Shaping a nanobody against an RlpA family protein

The target is a septal ring lytic transglycosylase of the RlpA family from Paenimyroides ceti, possibly just one domain of it. The site is mostly loops, flanked by short stretches of strand and helix, and mixes aromatic with charged side chains.

Target sequence: MNLRYNPILLILISFIFIGCKSTQNKSKTSFKSEVFACYYHDKFNGRKTASGAKFSNHKLTAAHKTLAFGTKLRVTNVVNNKSVDVIVNDRGPFSKGLELDLSKKAFMKITDDKKHGRLKVTIEKLN

Starting nanobody: QVQLVESGGSLVQPGGSLRLSCAASGRTEDINVVGWFRQAPGKEREFVAAIDLRSGSPNYADSAKGRFTLSRDNTKNTVYLQMNSLKPDDTAVYYCAAELYTPRFGRYVKIYYWGQGTQVTVSS

This is the structural model for those sequences.
């Protein structure tokens, strides 16, 4: 491997954004900022998700209306900059203004207040 | 606490129309959005359309725009999906889903209910 692609120049192009060019495959994915995420009630534990998986609030998963099942996301709370990685295995939320539902475990790993029911987040697609 | 029953799925010819119904029962006053999803053989369940019951605002997937219309009966807790100009690619099991906001806990915490599905087949 080489520098194929030599970072230097970019055009020469590709250098400078060392931190980012590297994510060229990643940068082709959707990226959403300043959107809202909620989480599931424990009453959903054990039920089937839209993917057919058995839901658990003890795993790191998410619902998204359109992303393929198996998509990996990094979700960052914009207030405290904490992040969690989740896998999409369900569909939702259906409401306007909500982008993502997290399992409770995922939500509680990044929340700035345990009493919050939703968080403003930035979402990166990792695969 | 909420039950959803879909009906209206049938075999139709290409170009035909069907109307699907999603009847909700139980604690229906807590439902904030009703949506339709579909799953064709070998494919993932995909969004078709949804209506926000508070605002009345619908939204449609690109594959549904111009051909499918949501409506509801104010008196029957029922949401309808009118499907026109059906194509073989519309063949799928169609699922109704409800999204609830649960105010008893003072938070936005989501509960989803799914129906059992109704088969739509557009034979070519």
């Amino acid at each position: 491997m080489n520098l194929r692609y030599n970072p230097i120049l970019l055009i020469l192009i590709s250098f400078i954004f060392i931190g980012c060019k590297s994510t060229q495959n990643k940068s082709k994915t959707s990226f959403k900022s300043e959107v809202f995420a909620c989480y599931y009630h424990d009453k959903f534990n054990g039920r089937k998700t839209a993917s057919g998986a058995k839901f658990s609030n003890h795993k790191l998963t998410a619902a998204h209306k359109t992303l393929a099942f198996g998509t990996k996301l990094r979700v960052t709370n914009v207030v405290n900059n904490k992040s969690v990685d989740v896998i999409v295995n369900d569909r939702g939320p259906f409401s306007k203004g909500l982008e993502l539902d997290l399992s409770k475990k995922a939500f509680m790993k990044i929340t700035d207040d345990k009493k919050h029911g939703r968080l403003k987040v930035t979402i990166e697609k990792l695969n | 606490q909420v039950q959803l029953v879909e009906s209206g799925g049938s075999l139709v010819q290409p170009g035909g129309s069907l109307r699907l119904s999603c009847a909700a029962s139980g604690r229906t006053e807590d439902i904030n959005v009703v949506g339709w999803f579909r799953q064709a053989p070998g494919k993932e369940r995909e969004f078709v359309a949804a209506i926000d019951l508070r605002s009345g605002s619908p939204n449609y997937a690109d594959s549904a725009k111009g051909r499918f219309t949501l409506s509801r009966d104010n008196t029957k807790n029922t949401v309808y999906l009118q499907m026109n100009s059906l194509k073989p690619d519309d063949t799928a099991v169609y699922y109704c889903a409800a999204e609830l906001y649960t105010p008893r806990f003072g938070r936005y915490v989501k509960i989803y209910y799914w129906g059992q599905g109704t088969q739509v087949t557009v034979s070519s």

All structures and binding outcomes here come from computation, not measurement. Numbering runs sequentially along each chain rather than following an antibody scheme.

The nanobody's CDR3 lies along the target's Cys38 to His41, while CDR1, CDR3 and framework residues gather around the target's Phe94. Each round edits the running best, initially this starting design, and is compared with it.

What happens when CDR1 takes Asn32 to Gly and Gly35 to Ser? Asn32 has no lasting target contact, and Gly35 grazes the target's Phe94. Predicted affinity falls sharply, and no reliable bound structure emerges. Serine may crowd Phe94, or the new glycine may loosen the loop; this pair cannot separate the two.

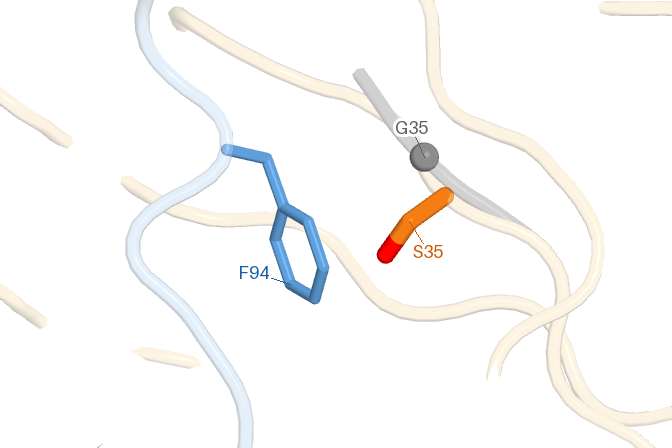
Gly35 to Ser beside the target's Phe94, with the old side chain gray, the new one orange and target residues blue. These views use one predicted model apiece and draw its polar contacts as dashes; the discussion ignores those that don't recur across predictions.

How does CDR3 respond to Tyr108 to Leu with Lys110 to Gln? Tyr108 rests on the target's Arg118. Lys110 lies against the target's Cys38 and Asp101 and forms backbone hydrogen bonds with Tyr39 and His41. The pair is expected to reduce affinity. Leu108 only skims the target's Tyr39 and Gly117, while Gln110 keeps the old contacts and hydrogen-bonds to Asp101. Losing either the ring or the positive charge near Asp101 could be responsible.

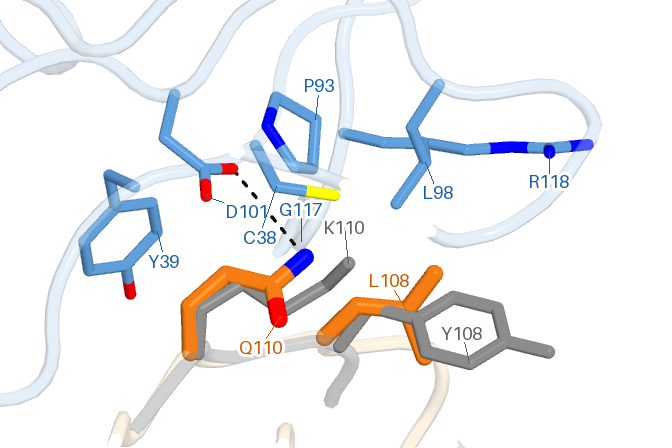
Tyr108 to Leu and Lys110 to Gln, with target residues including Cys38, Tyr39, Asp101 and Arg118.

What about Gly35 to Met in CDR1 and Ala97 to Val in CDR3? Both original residues adjoin the target's Phe94, the glycine lightly and the alanine more firmly. This variant is expected to be a much weaker binder. Its placement on the target is uncertain, perhaps because larger side chains fill space the ring needs.

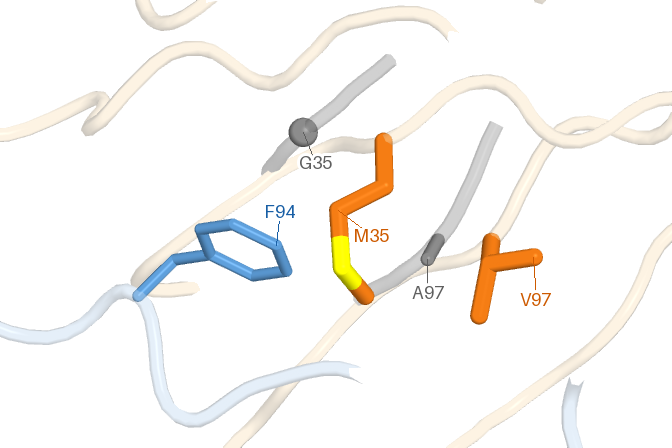
Gly35 to Met and Ala97 to Val around the target's Phe94.

What comes of Val33 to Ser in CDR1 with Tyr108 to Phe in CDR3? Val33 touches the target's Phe94 and Ser95, and Tyr108 leans on its Arg118. Predicted affinity rises, making this the running best. Ser33 stays against Phe94 and hydrogen-bonds to Ser95, while Phe108 meets both Gly117 and Arg118. The added polar bond or the resettled ring may help, outweighing the binder's Trp114 losing touch with Phe94.

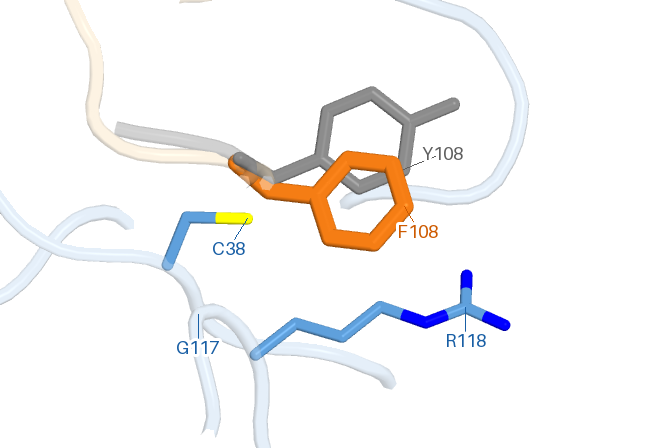
Tyr108 to Phe near the target's Cys38, Gly117 and Arg118.

How do Gly35 to Tyr and Phe108 to Trp fare? The binder's Gly35 lightly touches the target's Phe94, and Phe108 sits against the target's Gly117 and Arg118. Predicted binding is far weaker, with no dependable arrangement of the complex. Both edits add bulk, though position 35 is the likelier cause, since every variant altering it so far behaves this way.

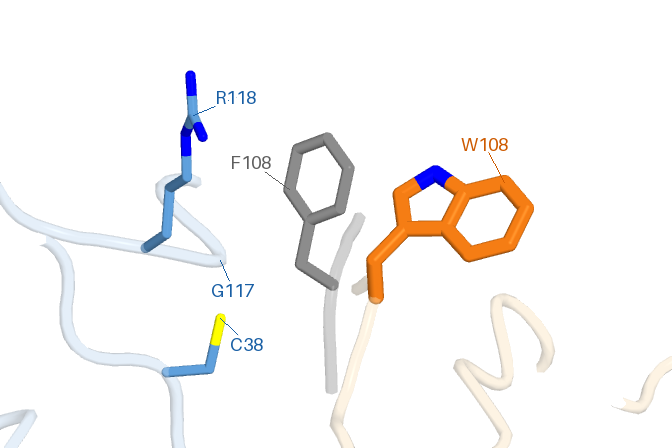
Phe108 to Trp, overlaid on the earlier pose, near the target's Cys38, Gly117 and Arg118.

What does Ser33 to Met do alone? This CDR1 serine contacts the target's Phe94 and hydrogen-bonds to its Ser95. Predicted affinity is about the same, and serine stays. Methionine lies against both residues without the hydrogen bond, suggesting that packing can stand in for polar bonding here.

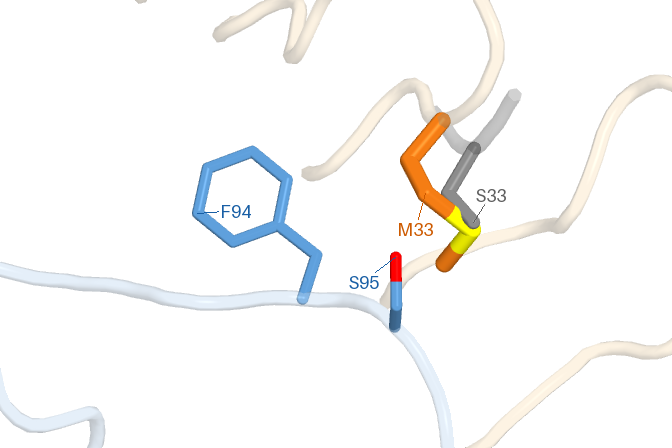
Ser33 to Met beside the target's Phe94 and Ser95.

What follows from Val34 to Arg in CDR1 and Ile111 to Ser in CDR3? Val34 brushes the target's Phe94, while Ile111 covers its His41 and Phe44. The design is predicted to bind more weakly. Arg34 finds no steady partner, and Ser111 retains only Phe44. Nearby, the binder's Phe108 and Tyr112 lose contacts, although Arg107 gains some. Reduced hydrophobic cover is a plausible cause, but the new arginine may also disturb the fold.

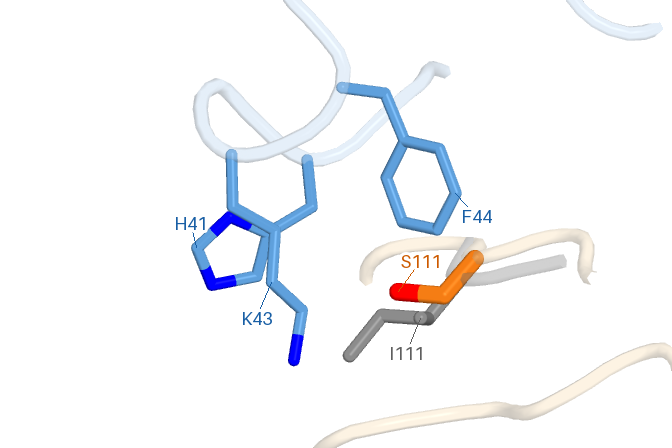
Ile111 to Ser with the target's His41, Lys43 and Phe44.

What is the effect of Ser57 to Arg in CDR2 and Tyr113 to Leu in CDR3? The old residues make glancing contact with the target's Lys96 and Arg47, respectively. Predicted binding is essentially unchanged, and neither edit is kept. Arg57 brings a like charge near Lys96, and Leu113 has no regular contact, so these peripheral positions seem tolerant.

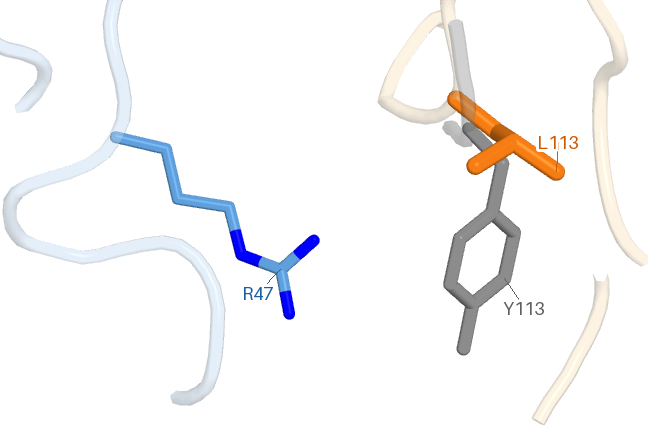
Tyr113 to Leu near the target's Arg47.

How does Gly106 to Arg play out? This CDR3 glycine forms a backbone hydrogen bond with the target's Gly117. Predicted affinity holds roughly steady, leaving the running best in place. Arg106 lacks that bond and just reaches the target's Lys115, which suggests that this part of the loop can rearrange at little cost.

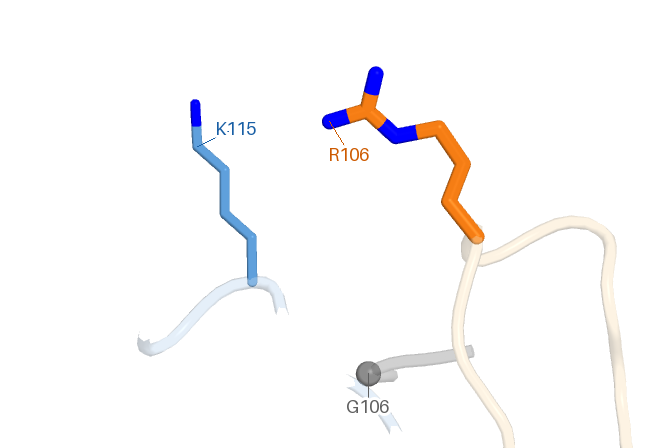
Gly106 to Arg near the target's Lys115, with the old binder overlaid on the new pose.

What about Gly35 to Val in CDR1 with Ala50 to Ile in CDR2? The binder's Ala50 sits against the target's Phe94, which Gly35 also skims. These edits are expected to reduce affinity greatly, and the complex cannot be modelled with confidence. Branched side chains suit a hydrophobic ring chemically, but there is probably no room for them.

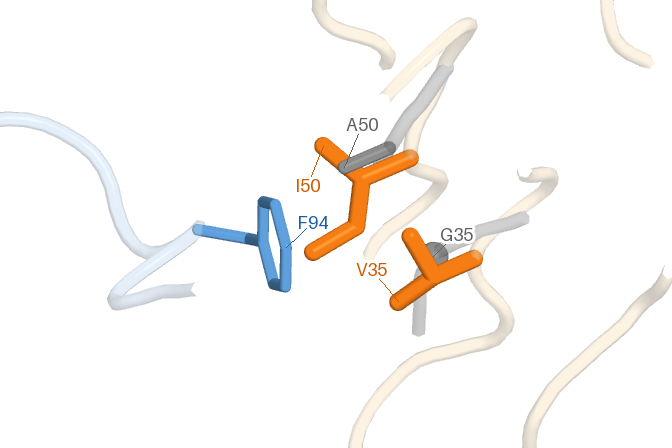
Gly35 to Val and Ala50 to Ile around the target's Phe94.

How does CDR3 take Glu99 to Trp and Val109 to Pro? Glu99 lies on the target's Phe94 and hydrogen-bonds to the backbone and side chain of Ser95, close to the like-charged Asp101. Val109 touches the target's Tyr39 and His41. Predicted affinity falls steeply, and no convincing binding mode remains. Tryptophan cannot reproduce glutamate's bonding, and proline may distort the backbone beside the binder's Lys110; either could suffice.

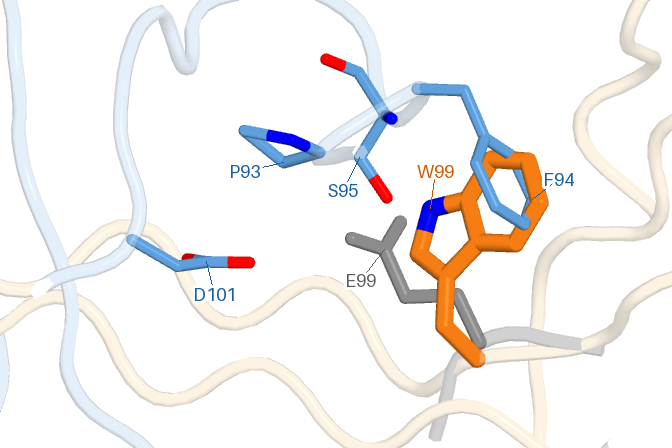
Glu99 to Trp, overlaid on the earlier pose, with the target's Pro93, Phe94, Ser95 and Asp101.

What does Ala97 to Gln do by itself? The methyl group of this CDR3 alanine meets the target's Phe94. The variant is predicted to bind far more weakly and has no trustworthy docked structure. This single edit suggests that a longer, polar side chain does not fit, and the earlier valine variant is consistent with a size limit.

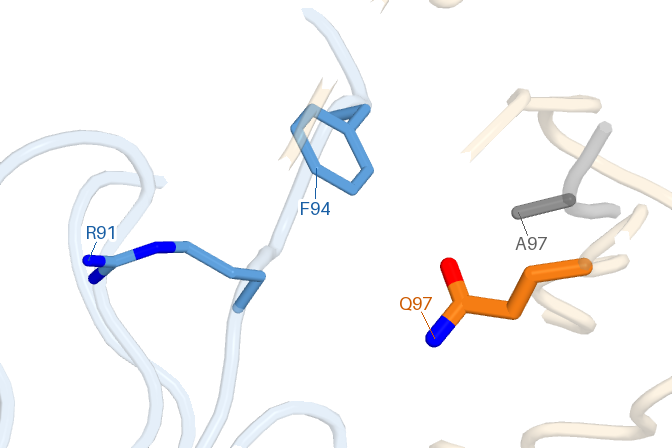
Ala97 to Gln near the target's Arg91 and Phe94.

What happens with Arg107 to Val in CDR3? In the running best, Arg107 makes only faint contact with the target's Gly117. The edit is expected to enhance affinity and is carried forward. Val107 nestles against the target's Lys115, His116 and Gly117, and the binder's Thr102 gains contact with His41, although Phe108 and the binder's Ala50 lose packing. A compact, uncharged residue probably suits this lysine-bearing loop better than a long positive one.

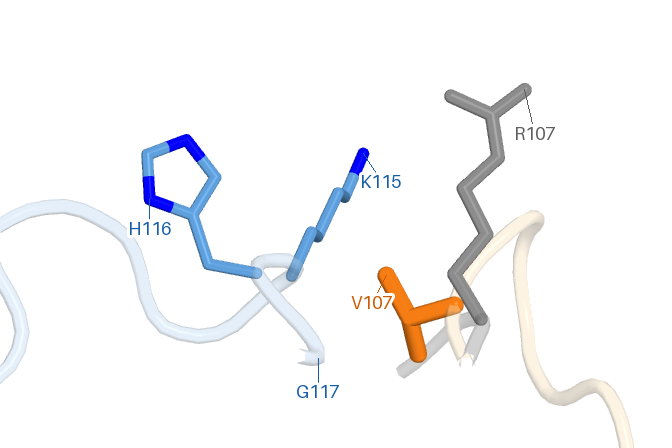
Arg107 to Val with the target's Lys115, His116 and Gly117.

What comes of Glu99 to Ala with Lys110 to Leu in CDR3? Glu99 hydrogen-bonds to the target's Phe94 backbone and Ser95. Lys110 pairs with the backbone of the target's Tyr39 and His41 and now forms a salt bridge to its Asp101. Predicted binding is much weaker. Ala99 merely touches Phe94, and Leu110 only Asp101. Losing both polar anchors likely outweighs any relief of repulsion between Glu99 and Asp101.

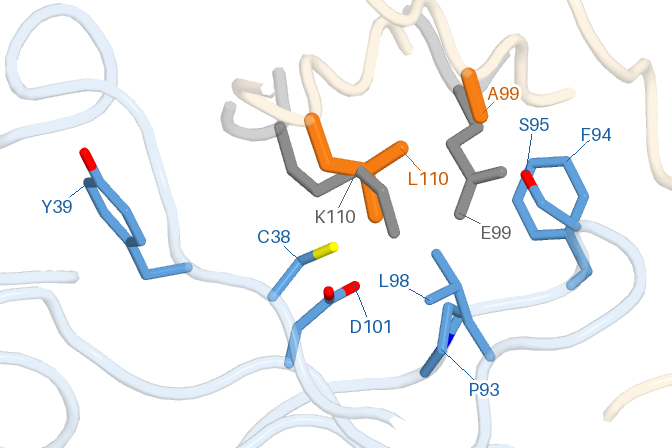
Glu99 to Ala and Lys110 to Leu, with target residues including Tyr39, Phe94, Ser95 and Asp101.

How do Asn59 to Tyr in CDR2 and Phe108 to Ala in CDR3 fare? Asn59 grazes the target's Lys65, and Phe108 now only brushes its Gly117. The result is expected to be a weaker binder. Tyr59 settles against Lys65, while Ala108 lightly touches the target's Cys38, Tyr39 and Gly117. These contacts do not explain the decline, though the removed ring might support the loop's shape.

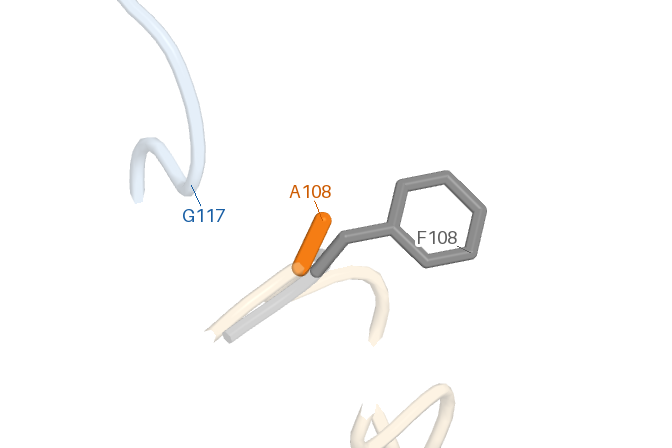
Phe108 to Ala near the target's Gly117.

What does Gly35 to Ser do without a partner edit? The CDR1 glycine still just touches the target's Phe94. Predicted affinity drops sharply, again without a credible bound structure. Even a small side chain is therefore disfavored, probably for lack of space, which could account for all the earlier variants altering this position.

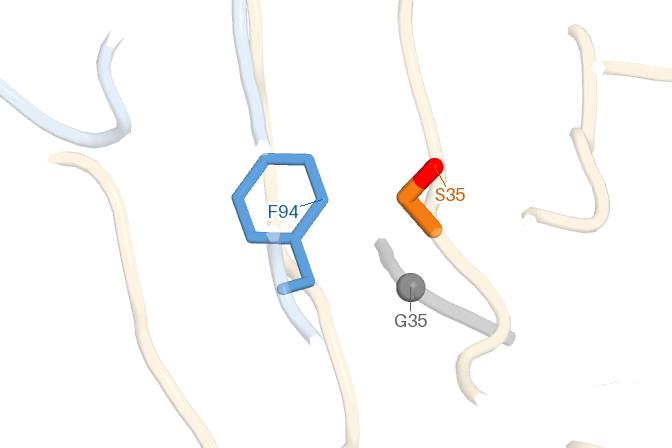
Gly35 to Ser beside the target's Phe94.

What follows from Tyr101 to Phe and Thr102 to Ile in CDR3? The binder's Tyr101 hydrogen-bonds to the target's Ser95 and rests on Leu98, while Thr102 touches the target's His41. This design is predicted to bind much more tightly and becomes the running best. Phe101 lies against Ser95 and Leu98, and Ile102 stays on His41. Both edits remove a hydroxyl, which may make these surfaces cheaper to bury, but neither can be credited alone.

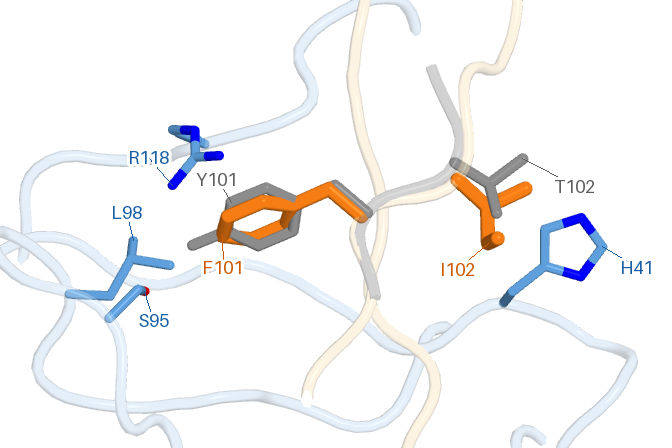
Tyr101 to Phe and Thr102 to Ile with the target's His41, Ser95, Leu98 and Arg118.

The best design overall carries Val33 to Ser, Tyr101 to Phe, Thr102 to Ile, Arg107 to Val and Tyr108 to Phe. Its predicted binding is far stronger than the starting nanobody's, and its interface is modelled with confidence.

Final nanobody: QVQLVESGGSLVQPGGSLRLSCAASGRTEDINSVGWFRQAPGKEREFVAAIDLRSGSPNYADSAKGRFTLSRDNTKNTVYLQMNSLKPDDTAVYYCAAELFIPRFGVFVKIYYWGQGTQVTVSS

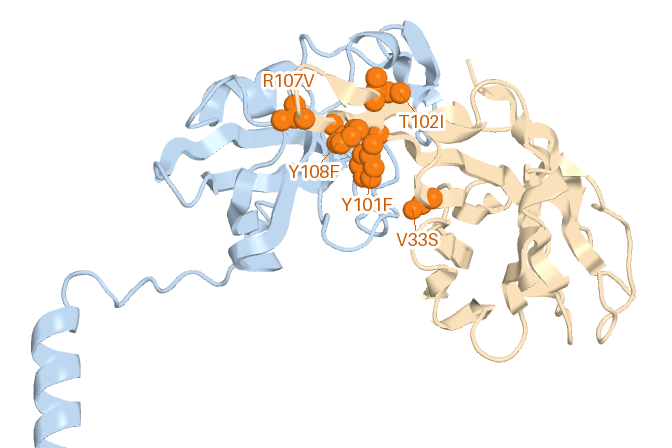
The whole final complex, with the target pale blue, the binder pale orange and side chains that differ from the start as orange spheres.

What does this target want from a binder? The predictions favor room for the target's Phe94, with glycine at binder position 35, alanine at 97 and, less certainly, alanine at 50. The binder's Phe37 and Tyr112 also pack against that ring, and its framework Glu44 forms a salt bridge with the target's Arg91, though none of these three was edited.

The predictions also favor keeping the binder's Glu99 bonded to the target's Phe94 and Ser95, and its Lys110 paired with the target's backbone and Asp101. Around those anchors they favor hydrophobic CDR3 side chains: Phe101 on the target's Leu98, Ile102 on His41 and Val107 by Gly117. Paired edits also tentatively support keeping the binder's Phe108, Val109 and Ile111, while positions 33, 57, 106 and 113 appear more forgiving. The main things to avoid are added bulk at 35 or 97, a long positive side chain at 107, and stripping the polar groups from 99 and 110.